A patch of leucine and isoleucine bordered by arginines sets a binder two chemical tasks: covering an oily surface and accommodating the positive charges around it. Such a site, formed by helix, strand and loop, was the one addressed on UPF0102 protein GCM10011342_25150 from Alphaproteobacteria.

Target sequence: MPARLTRQQAERRGRLAESIAALLLRLKGYRILAMRYKARGGEVDIVASRAGILVFVEVKARASHEAGITAVTAQARQRIAVAAERFISHKRLHPVPACRYDLITVRHLTPRHHKNAWRAGD

Starting minibinder, 64 residues: MSPEERDERAQERLFELMAAFVRLERRVVEEGSEEAAREFRRVKAALSRLFDEMEALLDEIDRQ

Here is the predicted structure of the unmutated complex.
């Protein structure tokens, strides 16, 4: 494993990690509603749904799953929450669905799905 | 086969199955054939097994 990656290699690995994460979700029966959703004040890597629950998923590719978990900062969580609010408003979802925030960590192209990784306001 | 060689082969297999997943999903949607659906189910099962194998390989590497 190389000691470090070039910027282009890191970007390619991040996009690959998002593809692998989306694939894992689809294998688990989730419907992917948006990839790399961006709105004023926020963004989130994947928006998905299953069983009436709307799930906002962040993806972190790191050398270990633990490093991926710690990479989701309070600031990142706040931006994801803004993106979630705007997604619900923009799509005019009524009634407002139950929501969940998940993390998918990717180590050596191997995904791990952490359900309910944090709650809104955490 | 060394753990590194097994990891490399698993990554190659992953890319092959991901490509197959995309192709077959499109065929199922566009054609709706039972053959395409069976192949798609087989690829999904293979991907699930591969992810399990990759997790086990990482566990093995960590124990070294």
């Amino acid at each position: 494993m190389p000691a470090r990656l070039t910027r282009q290699q890191a970007e390619r690995r991040g996009r690959l990690a998002e593809s692998i994460a989306a694939l894992l979700l689809r294998l688990k029966g989730y419907r992917i509603l948006a990839m790399r959703y961006k709105a004023r004040g926020g963004e989130v890597d994947i928006v998905a749904s299953r069983a009436g629950i709307l799930v906002f998923v962040e993806v972190k590719a790191r050398a270990s799953h633990e490093a991926g978990i710690t990479a989701v900062t309070a600031q990142a969580r706040q931006r994801i929450a803004v993106a979630a609010e705007r997604f619900i408003s923009h799509k005019r979802l009524h009634p407002v669905p139950a929501c969940r925030y998940d993390l998918i960590t990717v180590r050596h192209l191997t995904p791990r799905h952490h359900k309910n990784a944090w709650r809104a306001g955490d | 086969m060394s753990p590194e060689e097994r990891d490399e082969r698993a990554q190659e297999r992953l890319f092959e199955l991901m490509a197959a997943f995309v192709r077959l999903e499109r065929r199922v949607v566009e054609e709706g054939s039972e053959e395409a659906a069976r192949e798609f189910r087989r690829v999904k099962a293979a991907l699930s097994r591969l992810f399990d194998e990759m997790e086990a390989l990482l566990d093995e590497i960590d124990r070294q």

All structures and binding changes described here were computed, not observed in an experiment.

The binder laid two helices across the site. From the first, Gln11, Leu14 and Phe15 gathered around target Leu109, while Glu25 paired with target Arg26. From the second, Phe51 lay on the hydrophobic patch, and Glu55 and Asp62 paired with target Arg112 and Arg107, respectively. Each variant was made from the running best, initially this starting design. Below, residues belong to the binder unless marked as the target's.

The first variant, with phenylalanine in place of Lys44 and leucine in place of Met54, had far lower predicted affinity than the running best. On the second helix, Lys44 had rested against target Leu27, and Met54 against target Leu109 and Thr110. The variant could not be placed reliably on the target, so its contacts offered no explanation. A rigid ring or a branched side chain may have fitted poorly where a flexible one had served.

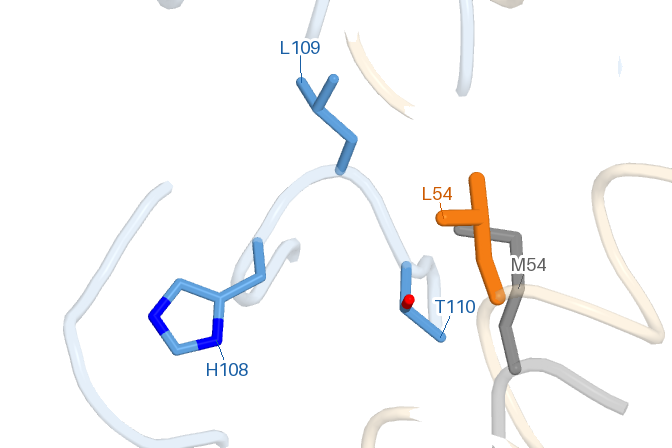
Leucine in place of Met54 near target His108, Leu109 and Thr110, with the old side chain gray, the new one orange and target residues blue. Dashes in these pictures mark polar contacts in a single prediction; the text counts only contacts that most of the models share.

Swapping in phenylalanine in place of both Leu14 and Leu47 left a much weaker predicted binder. The ring at 14, on the first helix, kept target Leu109 and added target Ile20, while the ring at 47, on the second, kept target Leu23 and Leu27. Elsewhere, however, Phe15 lost target Leu16, and Met18 and Phe51 both lost target Ile20. The extra bulk seemed to have displaced neighbouring side chains, a cost easily missed by inspecting only the mutated positions.

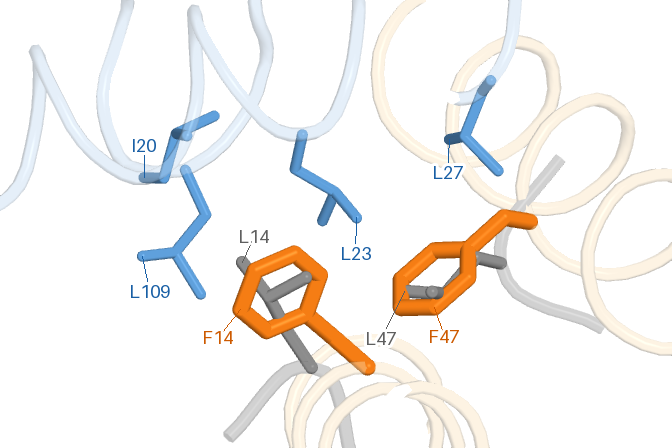
Phenylalanine in place of Leu14 and Leu47, with target Ile20, Leu23, Leu27 and Leu109.

Against the running best, glycine in place of Asp7, aspartate in place of Phe15 and asparagine in place of Leu47 were predicted to lose heavily on binding. Asp7 had only grazed target His108, but Phe15 had covered target Leu16 and Leu109, and Leu47 had met target Leu23 and Leu27. No dependable binding arrangement emerged. Polar groups are costly to bury against leucines, and glycine can loosen a helix, so any of the three could have contributed.

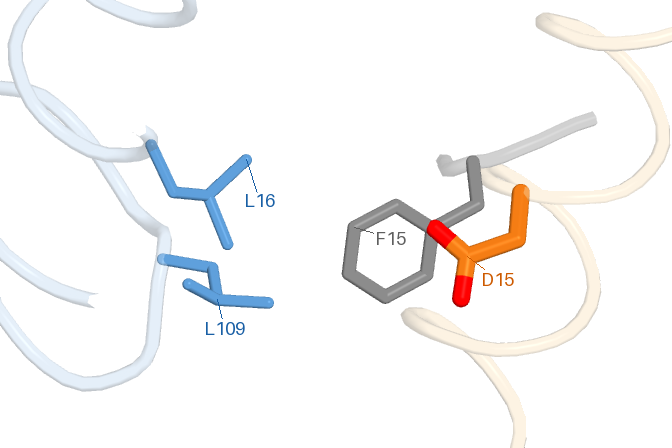
Aspartate in place of Phe15, overlaid on the earlier design's pose, with target Leu16 and Leu109.

With methionine in place of Leu14 and valine in place of Phe51, computed affinity fell far below that of the running best. Phe51 had spanned target Ile20, Leu23, Leu24, Leu27 and Pro111, of which valine reached only the proline. Met14 merely brushed target Leu109, where leucine had sat snugly. A new hydrogen bond from Asp7 to target His108 apparently could not repay the lost hydrophobic coverage.

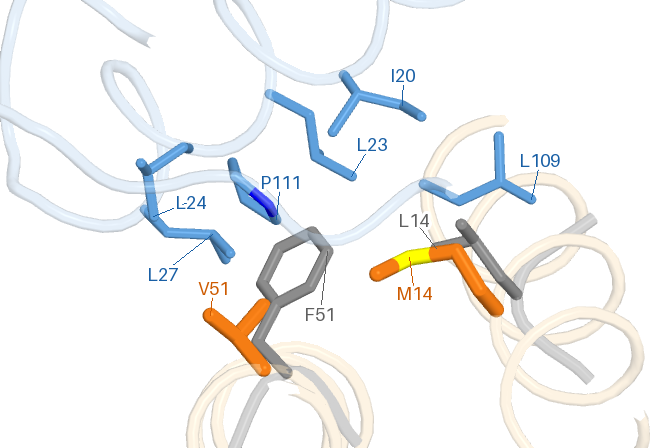
Valine in place of Phe51 and methionine in place of Leu14, with target Ile20, Leu23, Leu24, Leu27, Leu109 and Pro111.

Putting tyrosine in place of Gln11 and glutamine in place of Glu25 made the modelled binding much weaker. Tyr11 lay against target Leu109, as the original side chain had. Gln25, similar in size to glutamate but uncharged, gave up the salt bridge to target Arg26 and hardly reached it. That lost charge pair was the more visible explanation, although the two mutations were not tested separately.

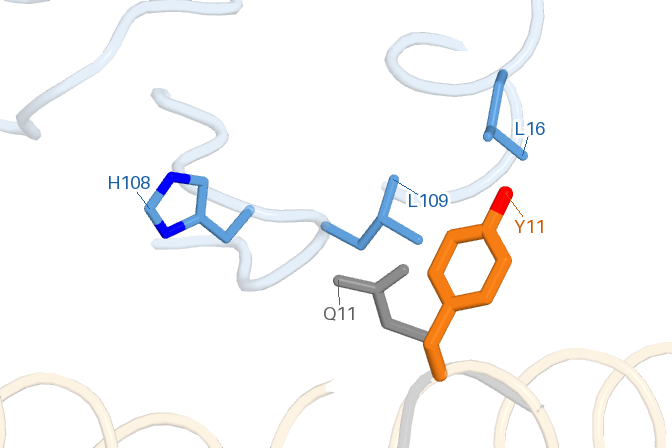
Tyrosine in place of Gln11, with target Leu16, His108 and Leu109.

Tyrosine in place of Asp7, glutamate in place of Phe15 and arginine in place of Phe21 lost to the running best by a wide margin in predicted binding. The two phenylalanines had lined the first helix, Phe15 against target Leu16 and Leu109, and Phe21 against target Leu23 and Arg26. The variant's position on the target was uncertain. Plausibly, glutamate was ill suited to the leucines and the new arginine was repelled by target Arg26.

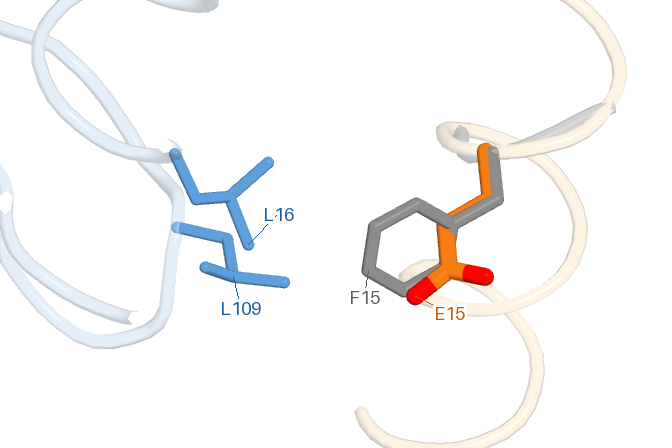
Glutamate in place of Phe15, superimposed on the earlier design's pose, with target Leu16 and Leu109.

The variant with valine in place of Gln11 and glycine in place of Phe51 had much lower expected affinity. Val11 lost the contact with target Leu109 and found no lasting substitute. The binder adopted a different pose, in which Gly51 just skimmed target His108 and Leu109. Together with the earlier valine at 51, this suggested that the large ring helped seat the binder on the patch.

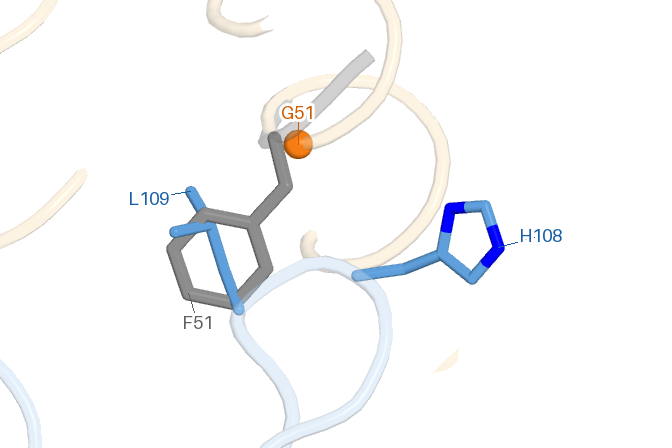
Glycine in place of Phe51, with the old binder overlaid on the new pose beside target His108 and Leu109.

Swapping in tyrosine in place of Phe21, isoleucine in place of Val29 and glutamine in place of Glu39 gave a stronger predicted binder. Tyr21 kept an aromatic ring against target Leu23, though in this structure it lacked phenylalanine's packing with target Arg26. Positions 29 and 39 made no persistent contact with the target before or after. The contacts therefore did not explain the gain, and no single mutation could be credited. All three were carried forward in the new running best.

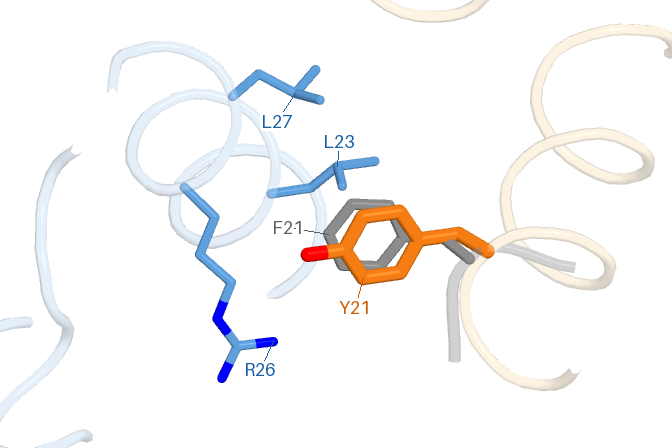
Tyrosine in place of Phe21, with target Leu23, Arg26 and Leu27.

Against that running best, leucine in place of Phe15 and threonine in place of Ser48 were predicted to win on binding. Leu15 still covered target Leu16 and Leu109, and Thr48, like serine, only grazed target Leu27. Around them, Asp7 gained a hydrogen bond to target His108, Gln11 settled against the same histidine, and Met18 reached target Ser19, while Leu47 let go of target Leu27. A smaller side chain at 15 that remained hydrophobic may have let the first helix sit closer, though threonine's share was unknown. Both mutations joined the running best.

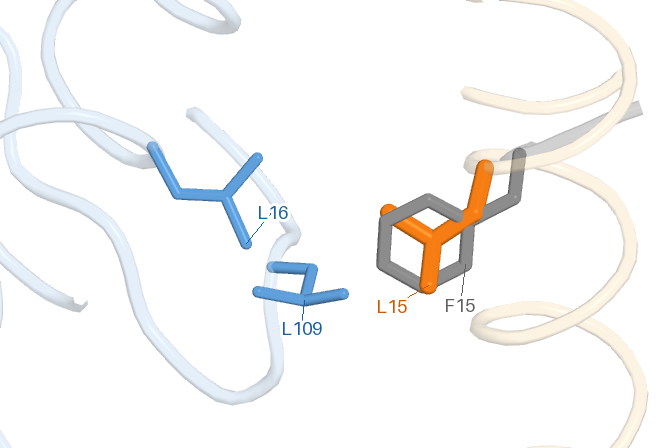
Leucine in place of Phe15, with target Leu16 and Leu109.

A variant carrying aspartate in place of Glu25, glutamate in place of Thr48 and leucine in place of Glu55 had far lower computed affinity than the running best. Glu25 and Glu55 had formed salt bridges with target Arg26 and Arg112, respectively. No trustworthy complex was obtained, but the mutations shortened one acid, removed the other and put a charge near target Leu27, any of which might have hurt.

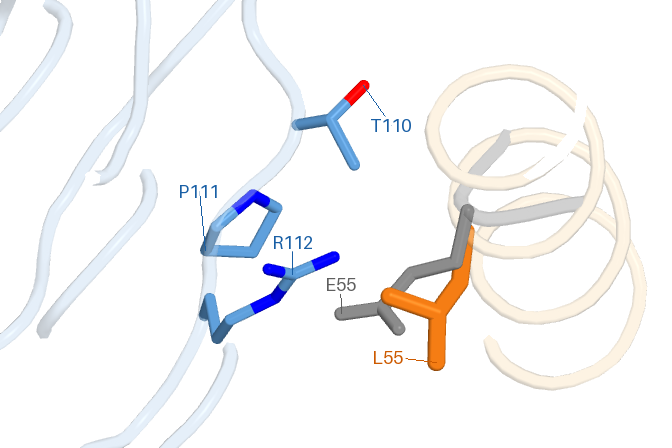
Leucine in place of Glu55, overlaid on the earlier design's pose, with target Thr110, Pro111 and Arg112.

Introducing arginine in place of Leu15, aspartate in place of Glu25 and arginine in place of Glu55 greatly weakened predicted binding. Arg15 lost target Leu16 and scarcely met target Leu109. Arg55 had no stable contact where glutamate had paired with target Arg112. Asp25 kept its negative charge yet lost the salt bridge to target Arg26, suggesting that this pairing depended on reach as well as charge.

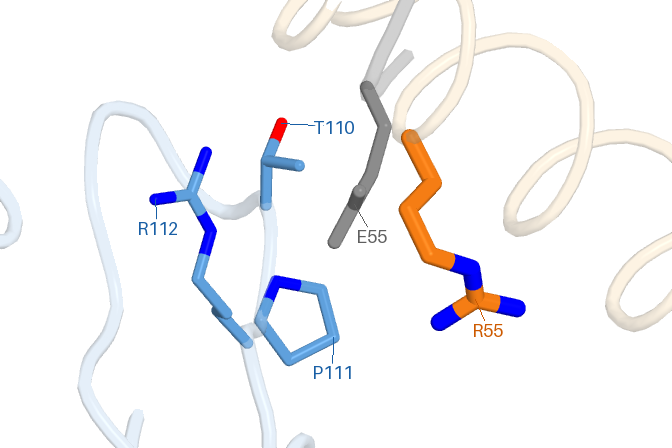
Arginine in place of Glu55, with target Thr110, Pro111 and Arg112.

Against the running best, lysine in place of Gln11, valine in place of Glu25 and glutamate in place of Asp59 were expected to lose badly on binding. Gln11 had lain against target His108 and Leu109, while Asp59 had made only glancing contact with target Arg112. The new complex was too uncertain to interpret. Valine could not have preserved the salt bridge to target Arg26, however, and lysine added positive charge facing a site already rich in it.

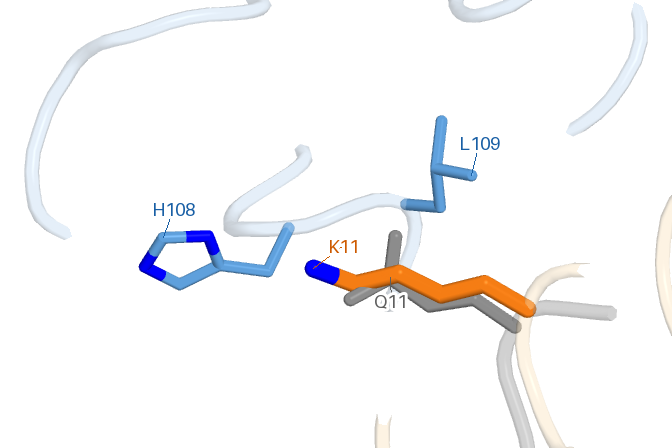
Lysine in place of Gln11, with target His108 and Leu109.

With tyrosine in place of Asp7, valine in place of Met18 and aspartate in place of Tyr21, modelled affinity was far lower. Tyr7 exchanged a hydrogen bond to target His108 for packing against it and a hydrogen bond to target Thr110. But in the running best, Met18 had covered target Ser19, Ile20 and Leu23, and Tyr21 target Leu23 and Arg26; their shorter replacements only brushed that leucine. Gln11, Leu14 and Leu15 also lost target His108, Ile20 and Leu16, respectively. New contacts at one end seemed insufficient to offset looser packing along the helix.

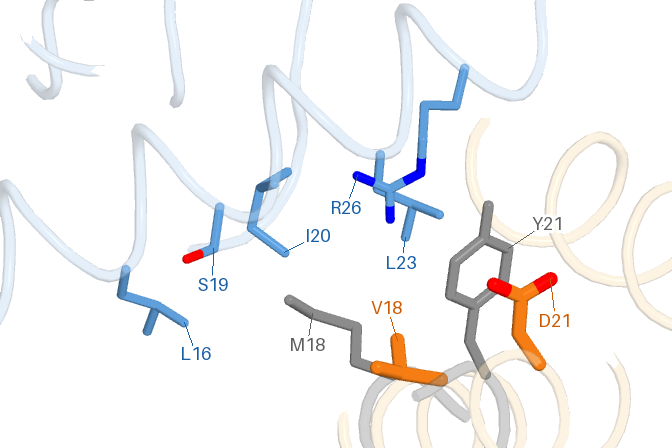
Valine in place of Met18 and aspartate in place of Tyr21, with target Leu16, Ser19, Ile20, Leu23 and Arg26.

Swapping in glutamate in place of Leu15, arginine in place of Tyr21 and serine in place of Thr48 left a much weaker predicted binder. None of the new side chains held a consistent contact, so the packing of position 15 with target Leu16 and Leu109, and of 21 with target Leu23 and Arg26, was gone. Serine had been tolerated at 48 earlier, which made the two new charges the likelier causes.

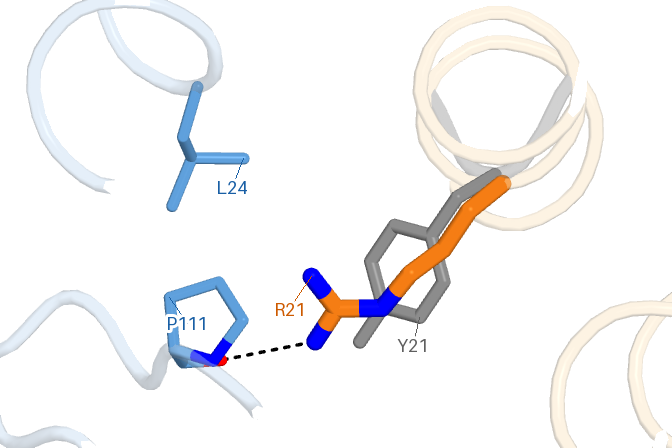
Arginine in place of Tyr21, with the old binder superimposed on the new pose beside target Leu24 and Pro111.

Proline in place of Asp7, isoleucine in place of Lys44 and arginine in place of Leu58 fell far behind the running best in computed binding. Pro7 lost the hydrogen bond to target His108, although Gln11 gained one to that residue's backbone. Ile44 hardly reached target Leu27, on which lysine had rested. Leu58 had nestled among target Arg107, His108 and Thr110, whereas Arg58 sat close to the like charge of target Arg112. Repulsion, lost packing and proline's strain on a helix may all have mattered.

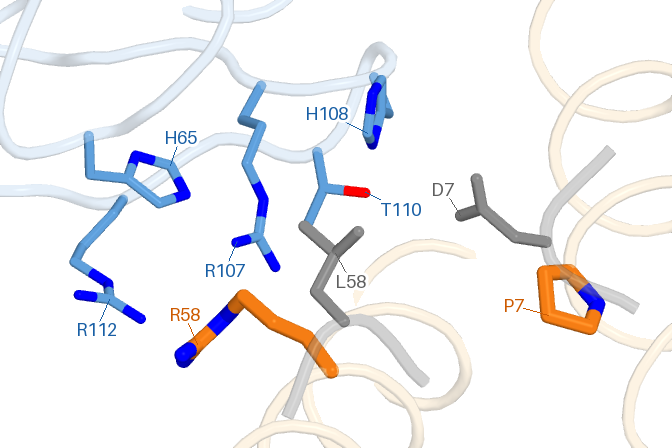
Arginine in place of Leu58 and proline in place of Asp7, with target His65, Arg107, His108, Thr110 and Arg112.

The variant with proline in place of Asp7, lysine in place of Leu47 and phenylalanine in place of Glu55 had far lower predicted affinity than the running best. The replaced residues had supplied a hydrogen bond to target His108, packing against target Leu23 and a salt bridge to target Arg112. Without a credible pose, the effects of these mutations could not be told apart.

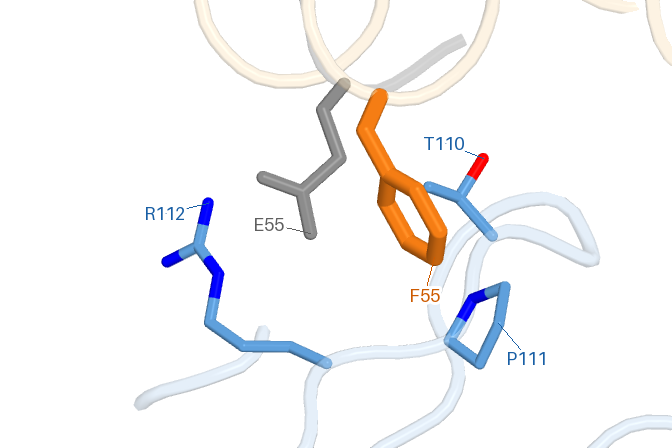
Phenylalanine in place of Glu55, overlaid on the earlier design's pose, with target Thr110, Pro111 and Arg112.

The best design overall thus carried leucine in place of Phe15, tyrosine in place of Phe21, isoleucine in place of Val29, glutamine in place of Glu39 and threonine in place of Ser48. It was predicted to bind far better than the starting design, and its interface was modelled with confidence.

Final sequence: MSPEERDERAQERLLELMAAYVRLERRVIEEGSEEAARQFRRVKAALTRLFDEMEALLDEIDRQ

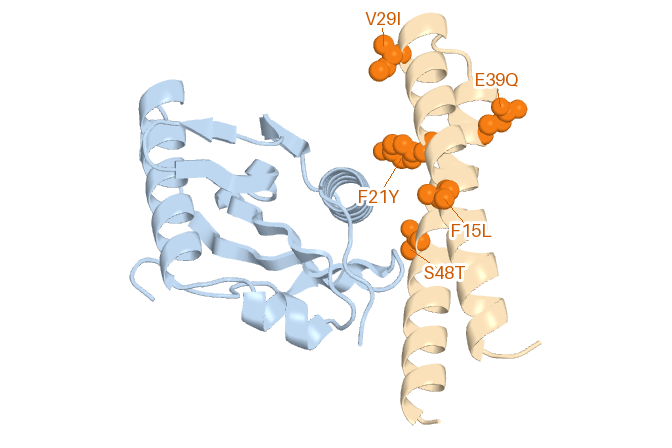
The whole final complex, with the target pale blue, the binder pale orange and the side chains that differ from the start as orange spheres.

The predictions favored a closely fitted hydrophobic face edged with acids, though mutations always came in groups and each position's role remained an inference. At the centre, they favored a large ring, Phe51, across target Ile20, Leu23, Leu24, Leu27 and Pro111. Along the first helix, they favored medium-sized hydrophobic side chains at 14 and 15, methionine's reach at 18 and an aromatic ring at 21, with Asp7 and Gln11 meeting target His108. Lys44, Leu47, Met54 and Leu58 completed the packing from the second helix. At the rim, the favored design paired Glu25 with target Arg26, Glu55 with target Arg112 and Asp62, which was never varied, with target Arg107. The predictions argued against combinations that shrank 18 or 51, enlarged both 14 and 47, put charges at 15, 21, 47 or 58, shortened or removed the acid at 25, removed the one at 55, or placed glycine or proline within the helices.